Mutating a nanobody against possum interleukin-1 beta

The starting design is a 123-residue nanobody set against interleukin-1 beta from the brushtail possum, Trichosurus vulpecula. All structures and binding outcomes here are computed predictions, and none is measured.

Target sequence: IYESDSSFRLVSSQDCTIQDINQKCLALSKASELRALHLNGRNISQQVIFSMKYLLGDIGSQKTHVVLCIKKNNLYLSCVRRGEKPILQLEQIANFPSINVEKRFIFNKVEINNTTEFESAEYPNWYISTSQMDEQPVFLGNIRGGKDITDFILADF

Starting nanobody: EVQLVESGGGLVQPGGSLRLSCAASGFTVSDNIMSWVRQAPGKGLEWIGTIEADGTINYNPSLKSLVTISRDNSKNTLYLQMNSLRAEDTATYYCAALVKRPGRRFPNLRQYWGQGTTVTVSS

Predicted complex (target, then binder):
Amino acid sequence: IYESDSSFRLVSSQDCTIQDINQKCLALSKASELRALHLNGRNISQQVIFSMKYLLGDIGSQKTHVVLCIKKNNLYLSCVRRGEKPILQLEQIANFPSINVEKRFIFNKVEINNTTEFESAEYPNWYISTSQMDEQPVFLGNIRGGKDITDFILADF
Amino acid sequence: EVQLVESGGGLVQPGGSLRLSCAASGFTVSDNIMSWVRQAPGKGLEWIGTIEADGTINYNPSLKSLVTISRDNSKNTLYLQMNSLRAEDTATYYCAALVKRPGRRFPNLRQYWGQGTTVTVSS
């Protein structure tokens, strides 16, 4: 018995930076917590560089499936259940598998105009989100178009 | 409209060779990321290999000695050459693409799949 969901294969990657639409950069405040904050020219180097890893594994799909890795730290964004709610966490993985990529690492990358949303493949309708307030954790939220920010701007690195 | 159409499948004897084609329309094969994937009956997807826009090819290590990926830019077509075929190579073979959308600052890659072509290796 096979399961089509477990067959995702990493096929390409691209280094990039990610900022929310309020121009907050993403940076690690401690080894295990990603935060969104305003950075300026002097401290812009604190922003993390992502390796965005593209996957195939959903026959007939036009969805773009990605894994997000904080490159220097080998920290992977992951969606897991905590009680009744899914949460966003970082997992350190030295040798990330290129085959049978687990769904908790998979995001559906949705492009709308010049912005990007990242929906959890494991938890539909939950999106990578940032707060309006500075220096708050990046989290999973289930409301688009509300007070929390789900739209991001990507740039090549 | 992006389309991928695989062809060249069929019945082949063990030890035989076969070349599969994937004709692409709506985008340029040599500008994008192209992959071959197969699915044996009752099994999950198995990645065969990927050719990047710059021509770099990466193969599934378990299949590397049996397959060759190439493309013909004048025909906008991706190829999979398979040699020394065995019964376990019986599968539906799919062409898949990650296609850049024009006019974006950051490349937005969209996934497209063909409908597949079936290869049966049997005496």
């Amino acid at each position: 018995i096979y399961e089509s969901d477990s067959s995702f294969r990493l096929v390409s990657s691209q280094d990039c930076t990610i900022q929310d639409i309020n121009q907050k950069c993403l940076a690690l405040s401690k080894a295990s917590e990603l935060r969104a904050l305003h950075l300026n020219g002097r401290n812009i180097s604190q922003q993390v560089i992502f390796s965005m890893k593209y996957l195939l594994g959903d026959i007939g799909s036009q969805k773009t499936h990605v894994v997000l890795c904080i490159k220097k730290n080998n920290l992977y964004l992951s969606c897991v259940r905590r009680g009744e709610k899914p949460i966003l966490q970082l997992e350190q993985i030295a040798n990330f598998p290129s085959i049978n990529v687990e769904k908790r690492f998979i995001f559906n990358k949705v492009e709308i105009n010049n912005t990007t949303e990242f929906e959890s493949a494991e938890y539909p309708n939950w999106y990578i989100s940032t707060s309006q307030m500075d220096e708050q954790p990046v989290f999973l939220g289930n409301i688009r178009g509300g007070k929390d920010i789900t739209d991001f701007i990507l740039a090549d690195f | 409209e992006v389309q991928l159409v695989e062809s060249g499948g069929g019945l082949v004897q063990p030890g035989g060779s076969l070349r599969l084609s994937c004709a692409a329309s709506g985008f340029t094969v040599s500008d994008n990321i192209m992959s071959w994937v197969r699915q044996a009956p009752g099994k999950g997807l198995e990645w065969i290999g990927t050719i990047e826009a710059d021509g770099t090819i990466n193969y599934n290590p378990s299949l590397k000695s049996l397959v060759t990926i190439s493309r013909d830019n004048s025909k906008n077509t991706l190829y999979l050459q398979m040699n020394s075929l065995r019964a376990e190579d019986t599968a539906t073979y799919y062409c898949a693409a990650l296609v850049k959308r024009p006019g974006r600052r950051f490349p937005n890659l969209r996934q497209y799949w063909g409908q597949g072509t079936t290869v049966t290796v049997s005496s």

Numbering runs sequentially along each chain, not by an antibody scheme. The nanobody's CDR3 loop lies across the target's strands, with its Phe106 against target Gln14, Cys16, Met52 and Leu154 to Asp156. Framework Leu45, Tyr94 and Trp113 gather around target Leu56 to Gly60. Each variant is made from and compared with the template, the best design so far.

The first variant changes CDR3 glutamine 111 to tyrosine and tyrosine 112 to glutamate. Both originals touch target Gln62, and the glutamine also meets Leu56 and hydrogen-bonds to the Lys63 backbone. The variant is predicted to associate far less readily than the template. No reliable binding position emerges, so contacts cannot say which mutation is responsible.

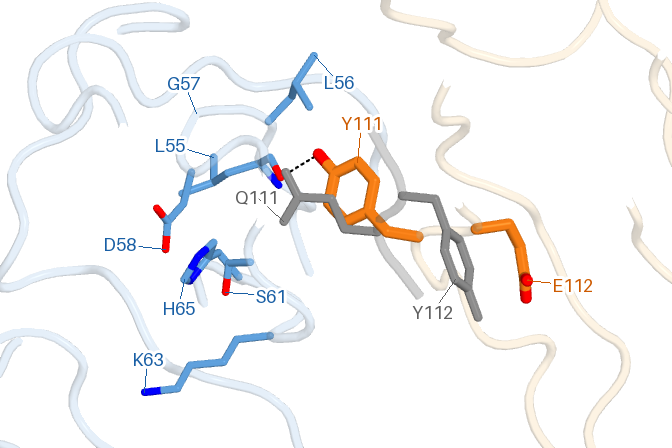
Glutamine 111 to tyrosine and tyrosine 112 to glutamate near target Leu56 and Lys63, with old side chains gray, new ones orange and target residues blue. These views use one predicted model apiece and draw its polar contacts as dashes; some don't hold up in repeat predictions, and the text doesn't count them.

Next, isoleucine 33 goes to asparagine and leucine 109 to serine. The CDR1 isoleucine grazes target Ser12, while the CDR3 leucine rests on Tyr54 and bonds through its backbone to Thr64. In the modelled complex, binding is less favorable. Asn33 bonds to the target's Val11 backbone and Ser109 keeps the leucine's partners, though serine may cover the aromatic ring less well.

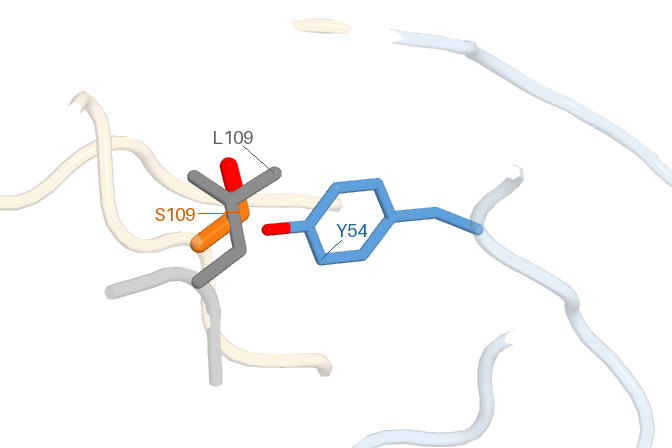
Leucine 109 to serine beside target Tyr54.

Phenylalanine 106 to tryptophan comes with glutamine 111 to histidine, altering the residues on the target's Cys16 patch and Leu56. Computationally, this looks like a worse binder. Trp106 retains only target Gln14 and Asp156, suggesting that the larger ring fits poorly. His111, which bonds to the target backbone at Leu55 instead of Lys63, may also contribute.

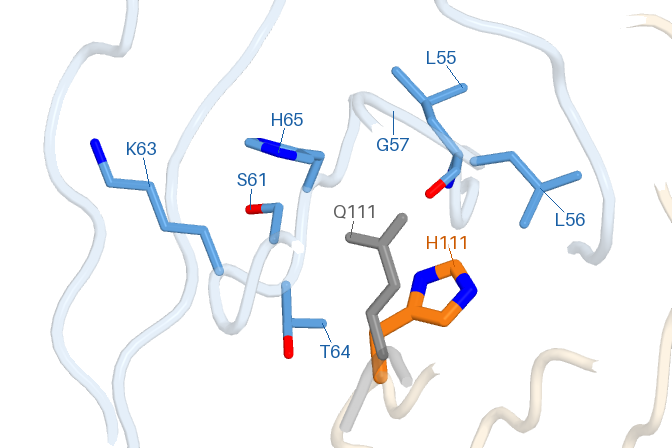
Glutamine 111 to histidine near target Leu55, Leu56 and Lys63.

Phenylalanine 106 to isoleucine is paired with leucine 109 to tryptophan, at the target's Cys16 patch and Tyr54 respectively. Predicted affinity decreases. Trp109 keeps the leucine's contacts, but Ile106 loses target Met52, Ala155 and Asp156. A smaller, branched side chain probably cannot span the patch, although neither mutation is tested alone.

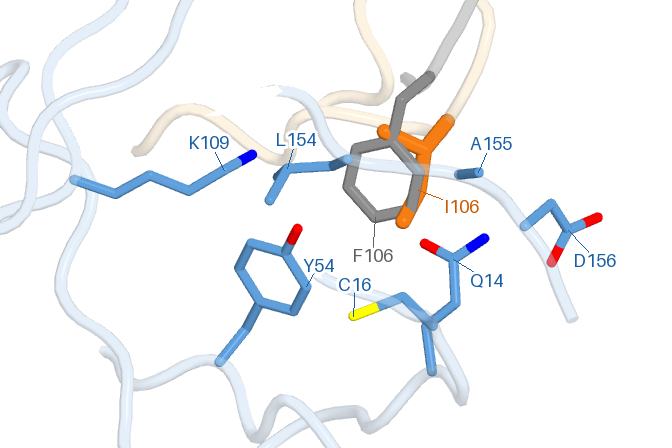
Phenylalanine 106 to isoleucine near target Gln14, Cys16 and Leu154.

Glutamine 111 to aspartate shortens the side chain lying against target Leu56 and Gln62. The computed complex is slightly less stable. Asp111 still reaches target Leu56 and Lys63 and trades Gln62 for a hydrogen bond to Ser61. The cost of partly burying a charge may outweigh that bond.

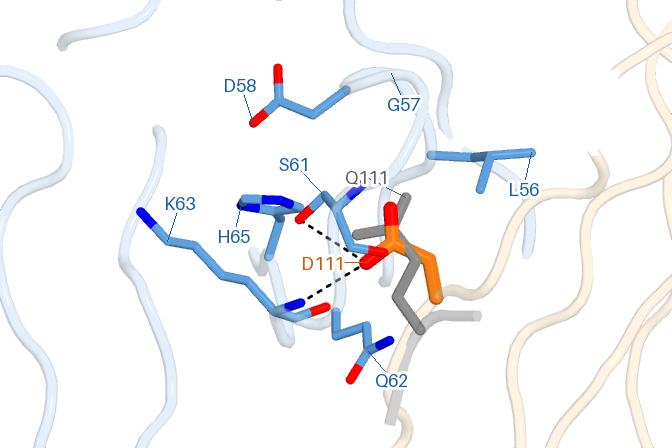
Glutamine 111 to aspartate near target Leu56, Ser61 and Lys63.

Arginine 104 to leucine replaces a CDR3 residue hydrogen-bonded to target Asn114, and glutamine 111 to histidine returns beside target Leu56 and Lys63. This variant is predicted to bind worse. Leu104 only brushes Asn114, and His111 keeps just Leu56. Losing hydrogen bonds at both sites is a plausible cause.

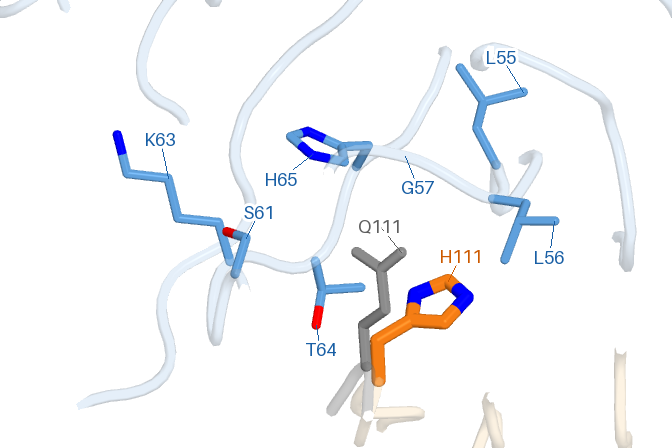
Glutamine 111 to histidine near target Leu56, Lys63 and Thr64.

Leucine 109 to arginine, made alone, changes the residue on target Tyr54 and Thr64. The variant is expected to associate more readily and becomes the template. Its contacts are unchanged and do not explain the gain, though arginine's long stem can lie on a ring much as leucine does.

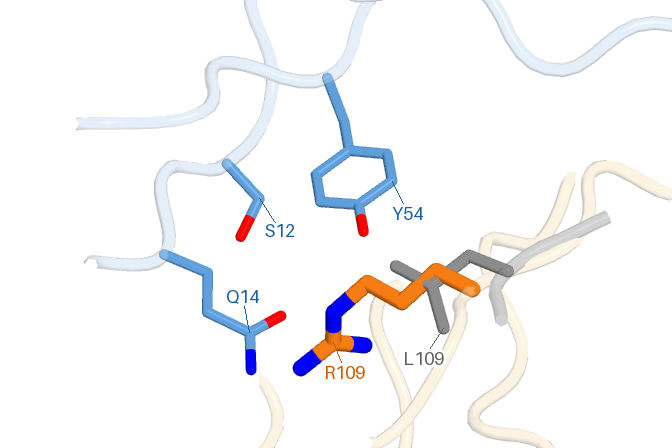
Leucine 109 to arginine near target Ser12, Gln14 and Tyr54.

Asparagine 108 to proline replaces a CDR3 residue that hydrogen-bonds to target Lys109 and touches target Glu111. Modelled binding is about as favorable, and the template stays. Proline keeps the Glu111 contact but loses the bond. New bonds from binder Arg110 and Gln111 to target Gln62 and Asp58 may compensate.

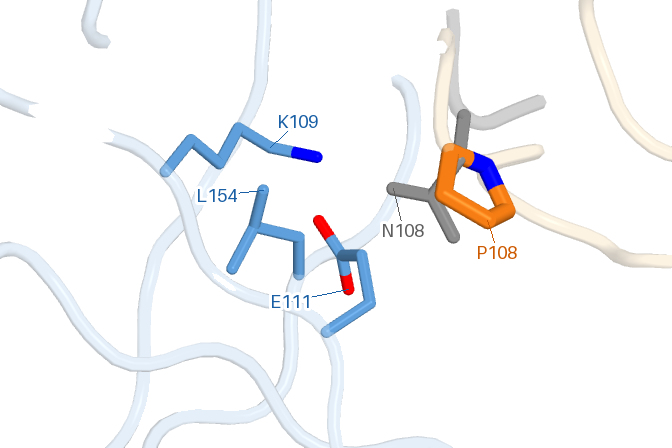
Asparagine 108 to proline near target Lys109 and Glu111.

Proline 107 to threonine is combined with arginine 109 back to leucine. The proline rests on target Asp156 and the arginine on Tyr54. In prediction this looks like a better binder, and it becomes the template. The Thr107 backbone hydrogen-bonds to target Gln14 and Asp156, while Leu109 stays on Tyr54. Only Thr107 now differs from the start, so it accounts for the advance over that design, probably by supplying the backbone NH that proline lacks.

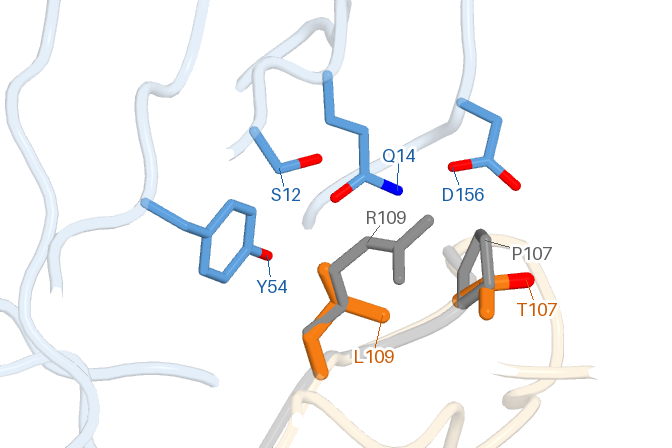
Proline 107 to threonine and arginine 109 to leucine near target Gln14, Tyr54 and Asp156.

Asparagine 108 to serine comes with arginine 110 to lysine. In this template the asparagine bonds to target Lys109 and Glu111, and the arginine skims Gln62 and Thr64. Predicted affinity is roughly maintained, and neither mutation is kept. Ser108 makes both bonds and Lys110 remains peripheral, which may explain why little changes.

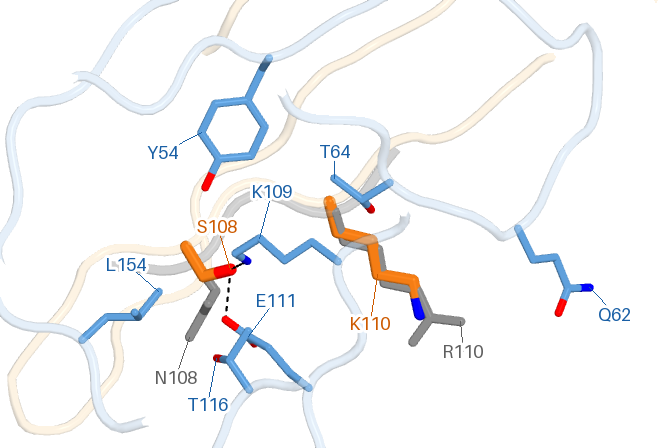
Asparagine 108 to serine and arginine 110 to lysine near target Thr64, Lys109 and Glu111.

Asparagine 108 to aspartate and leucine 109 to glutamine alter the residues facing the target's Lys109–Glu111 pair and Tyr54. The computed complex is far less stable. Gln109 still meets Tyr54, but Asp108 puts a negative charge beside target Glu111, and binder Arg105 loses its backbone pairing with target Asp156. Repulsion is a likely cause, though the glutamine may share the blame.

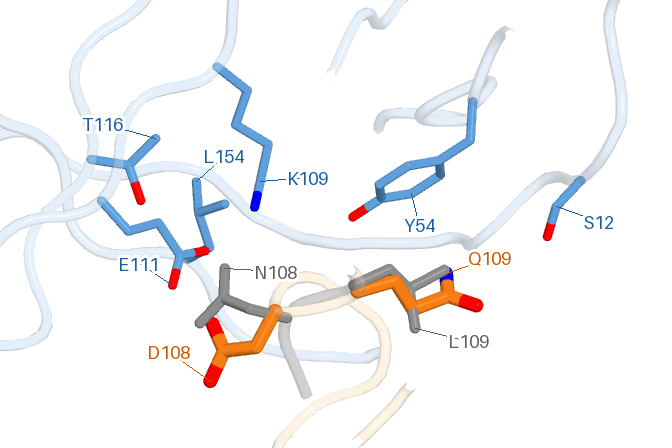
Asparagine 108 to aspartate and leucine 109 to glutamine near target Tyr54, Lys109 and Glu111.

Valine 29 to isoleucine enlarges a CDR1 residue with no lasting target contact. The variant is predicted to bind about as well and is not carried forward. Ile29 also makes no steady contact, so the added carbon probably has nothing on the target to act on.

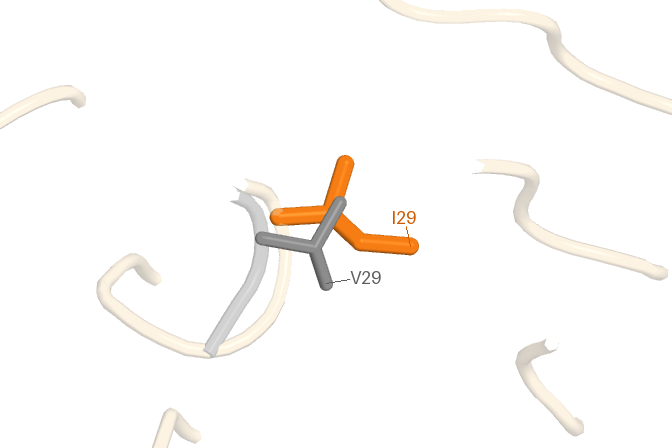
Valine 29 to isoleucine, with no target residue near enough to draw.

Threonine 50 to methionine accompanies asparagine 108 to lysine. The CDR2 threonine hardly reaches target Val11, and the asparagine bonds to target Lys109 and Glu111. The variant is expected to associate less readily. Met50 settles against Val11 and Lys108 forms a salt bridge with Glu111, but the bond to target Lys109 disappears. A charge here may suit one member of the pair at the other's expense, although the methionine's effect is not separated.

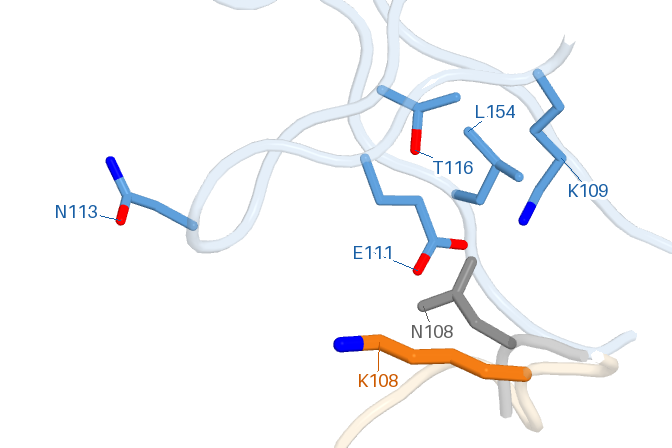
Asparagine 108 to lysine near target Lys109 and Glu111.

Threonine 107 to isoleucine changes the residue bonded to target Gln14 and Asp156. In the modelled complex, binding is about as favorable, and threonine stays. Ile107 keeps both backbone bonds, supporting the idea that the main chain matters more here than the hydroxyl.

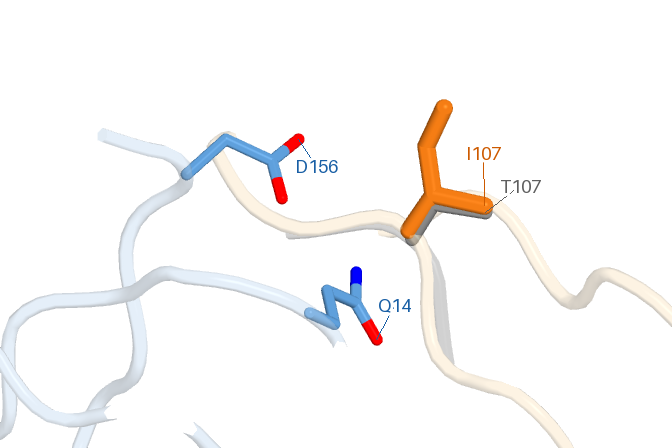
Threonine 107 to isoleucine near target Gln14 and Asp156.

Asparagine 108 to serine now joins leucine 109 to arginine, opposite the target's Lys109–Glu111 pair and Tyr54. The result looks like a better binder in prediction and becomes the template. Ser108 holds both hydrogen bonds. Binder Arg109 lies on target Gln14 and Tyr54, bonds to Ser12 and the Ser13 backbone, and reaches target Lys109 through its own backbone. This network probably helps, but the serine may contribute by making room for it.

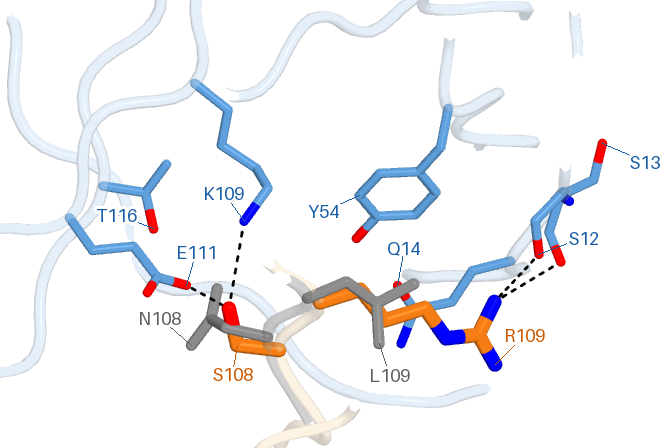
Asparagine 108 to serine and leucine 109 to arginine near target Ser12, Ser13, Tyr54 and Glu111.

Threonine 107 to glutamine is paired with arginine 109 to threonine. The original threonine now also bonds to target Asp156 through its side chain, and the arginine spans target Ser12 to Gln14 and Tyr54. Predicted affinity decreases. Gln107 keeps only the backbone bonds, and Thr109 stays on Tyr54 without reaching Ser12 to Gln14. Either loss could account for the decline.

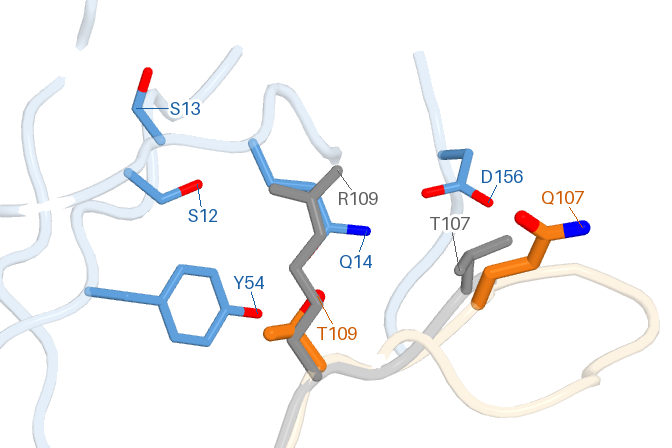
Threonine 107 to glutamine and arginine 109 to threonine near target Ser12, Gln14, Tyr54 and Asp156.

The best design overall carries proline 107 to threonine, asparagine 108 to serine and leucine 109 to arginine. It is predicted to bind far better than the start, with a confidently modelled interface.

Final nanobody: EVQLVESGGGLVQPGGSLRLSCAASGFTVSDNIMSWVRQAPGKGLEWIGTIEADGTINYNPSLKSLVTISRDNSKNTLYLQMNSLRAEDTATYYCAALVKRPGRRFTSRRQYWGQGTTVTVSS

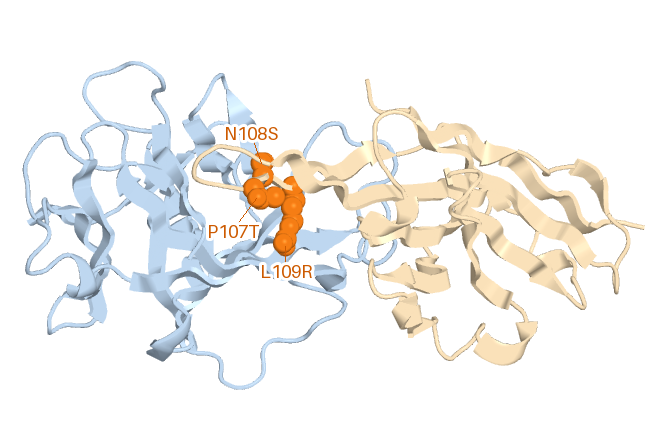
The whole final complex, with the target pale blue, the nanobody pale orange and side chains that differ from the start as orange spheres.

The predictions favor an interface carried by CDR3 positions 105 to 109, supported by hydrophobic framework residues, notably Trp113, around target Leu56 and Ile59. At binder position 106 they favor phenylalanine, which spans the patch around target Cys16, Met52 and Leu154. Position 107 appears to need a backbone free to bond with target Gln14 and Asp156, and threonine or isoleucine serves. Position 108 suits a small neutral residue facing target Lys109 and Glu111. At 109, arginine alongside Ser108 both covers target Tyr54 and reaches Ser12 and Ser13.

The predictions disfavor either charge at binder position 108, tryptophan or isoleucine at 106, short polar residues at 109, and tyrosine, histidine or, slightly, aspartate in place of Gln111. All of these cautions except the last rest on paired mutations, so they remain inferences.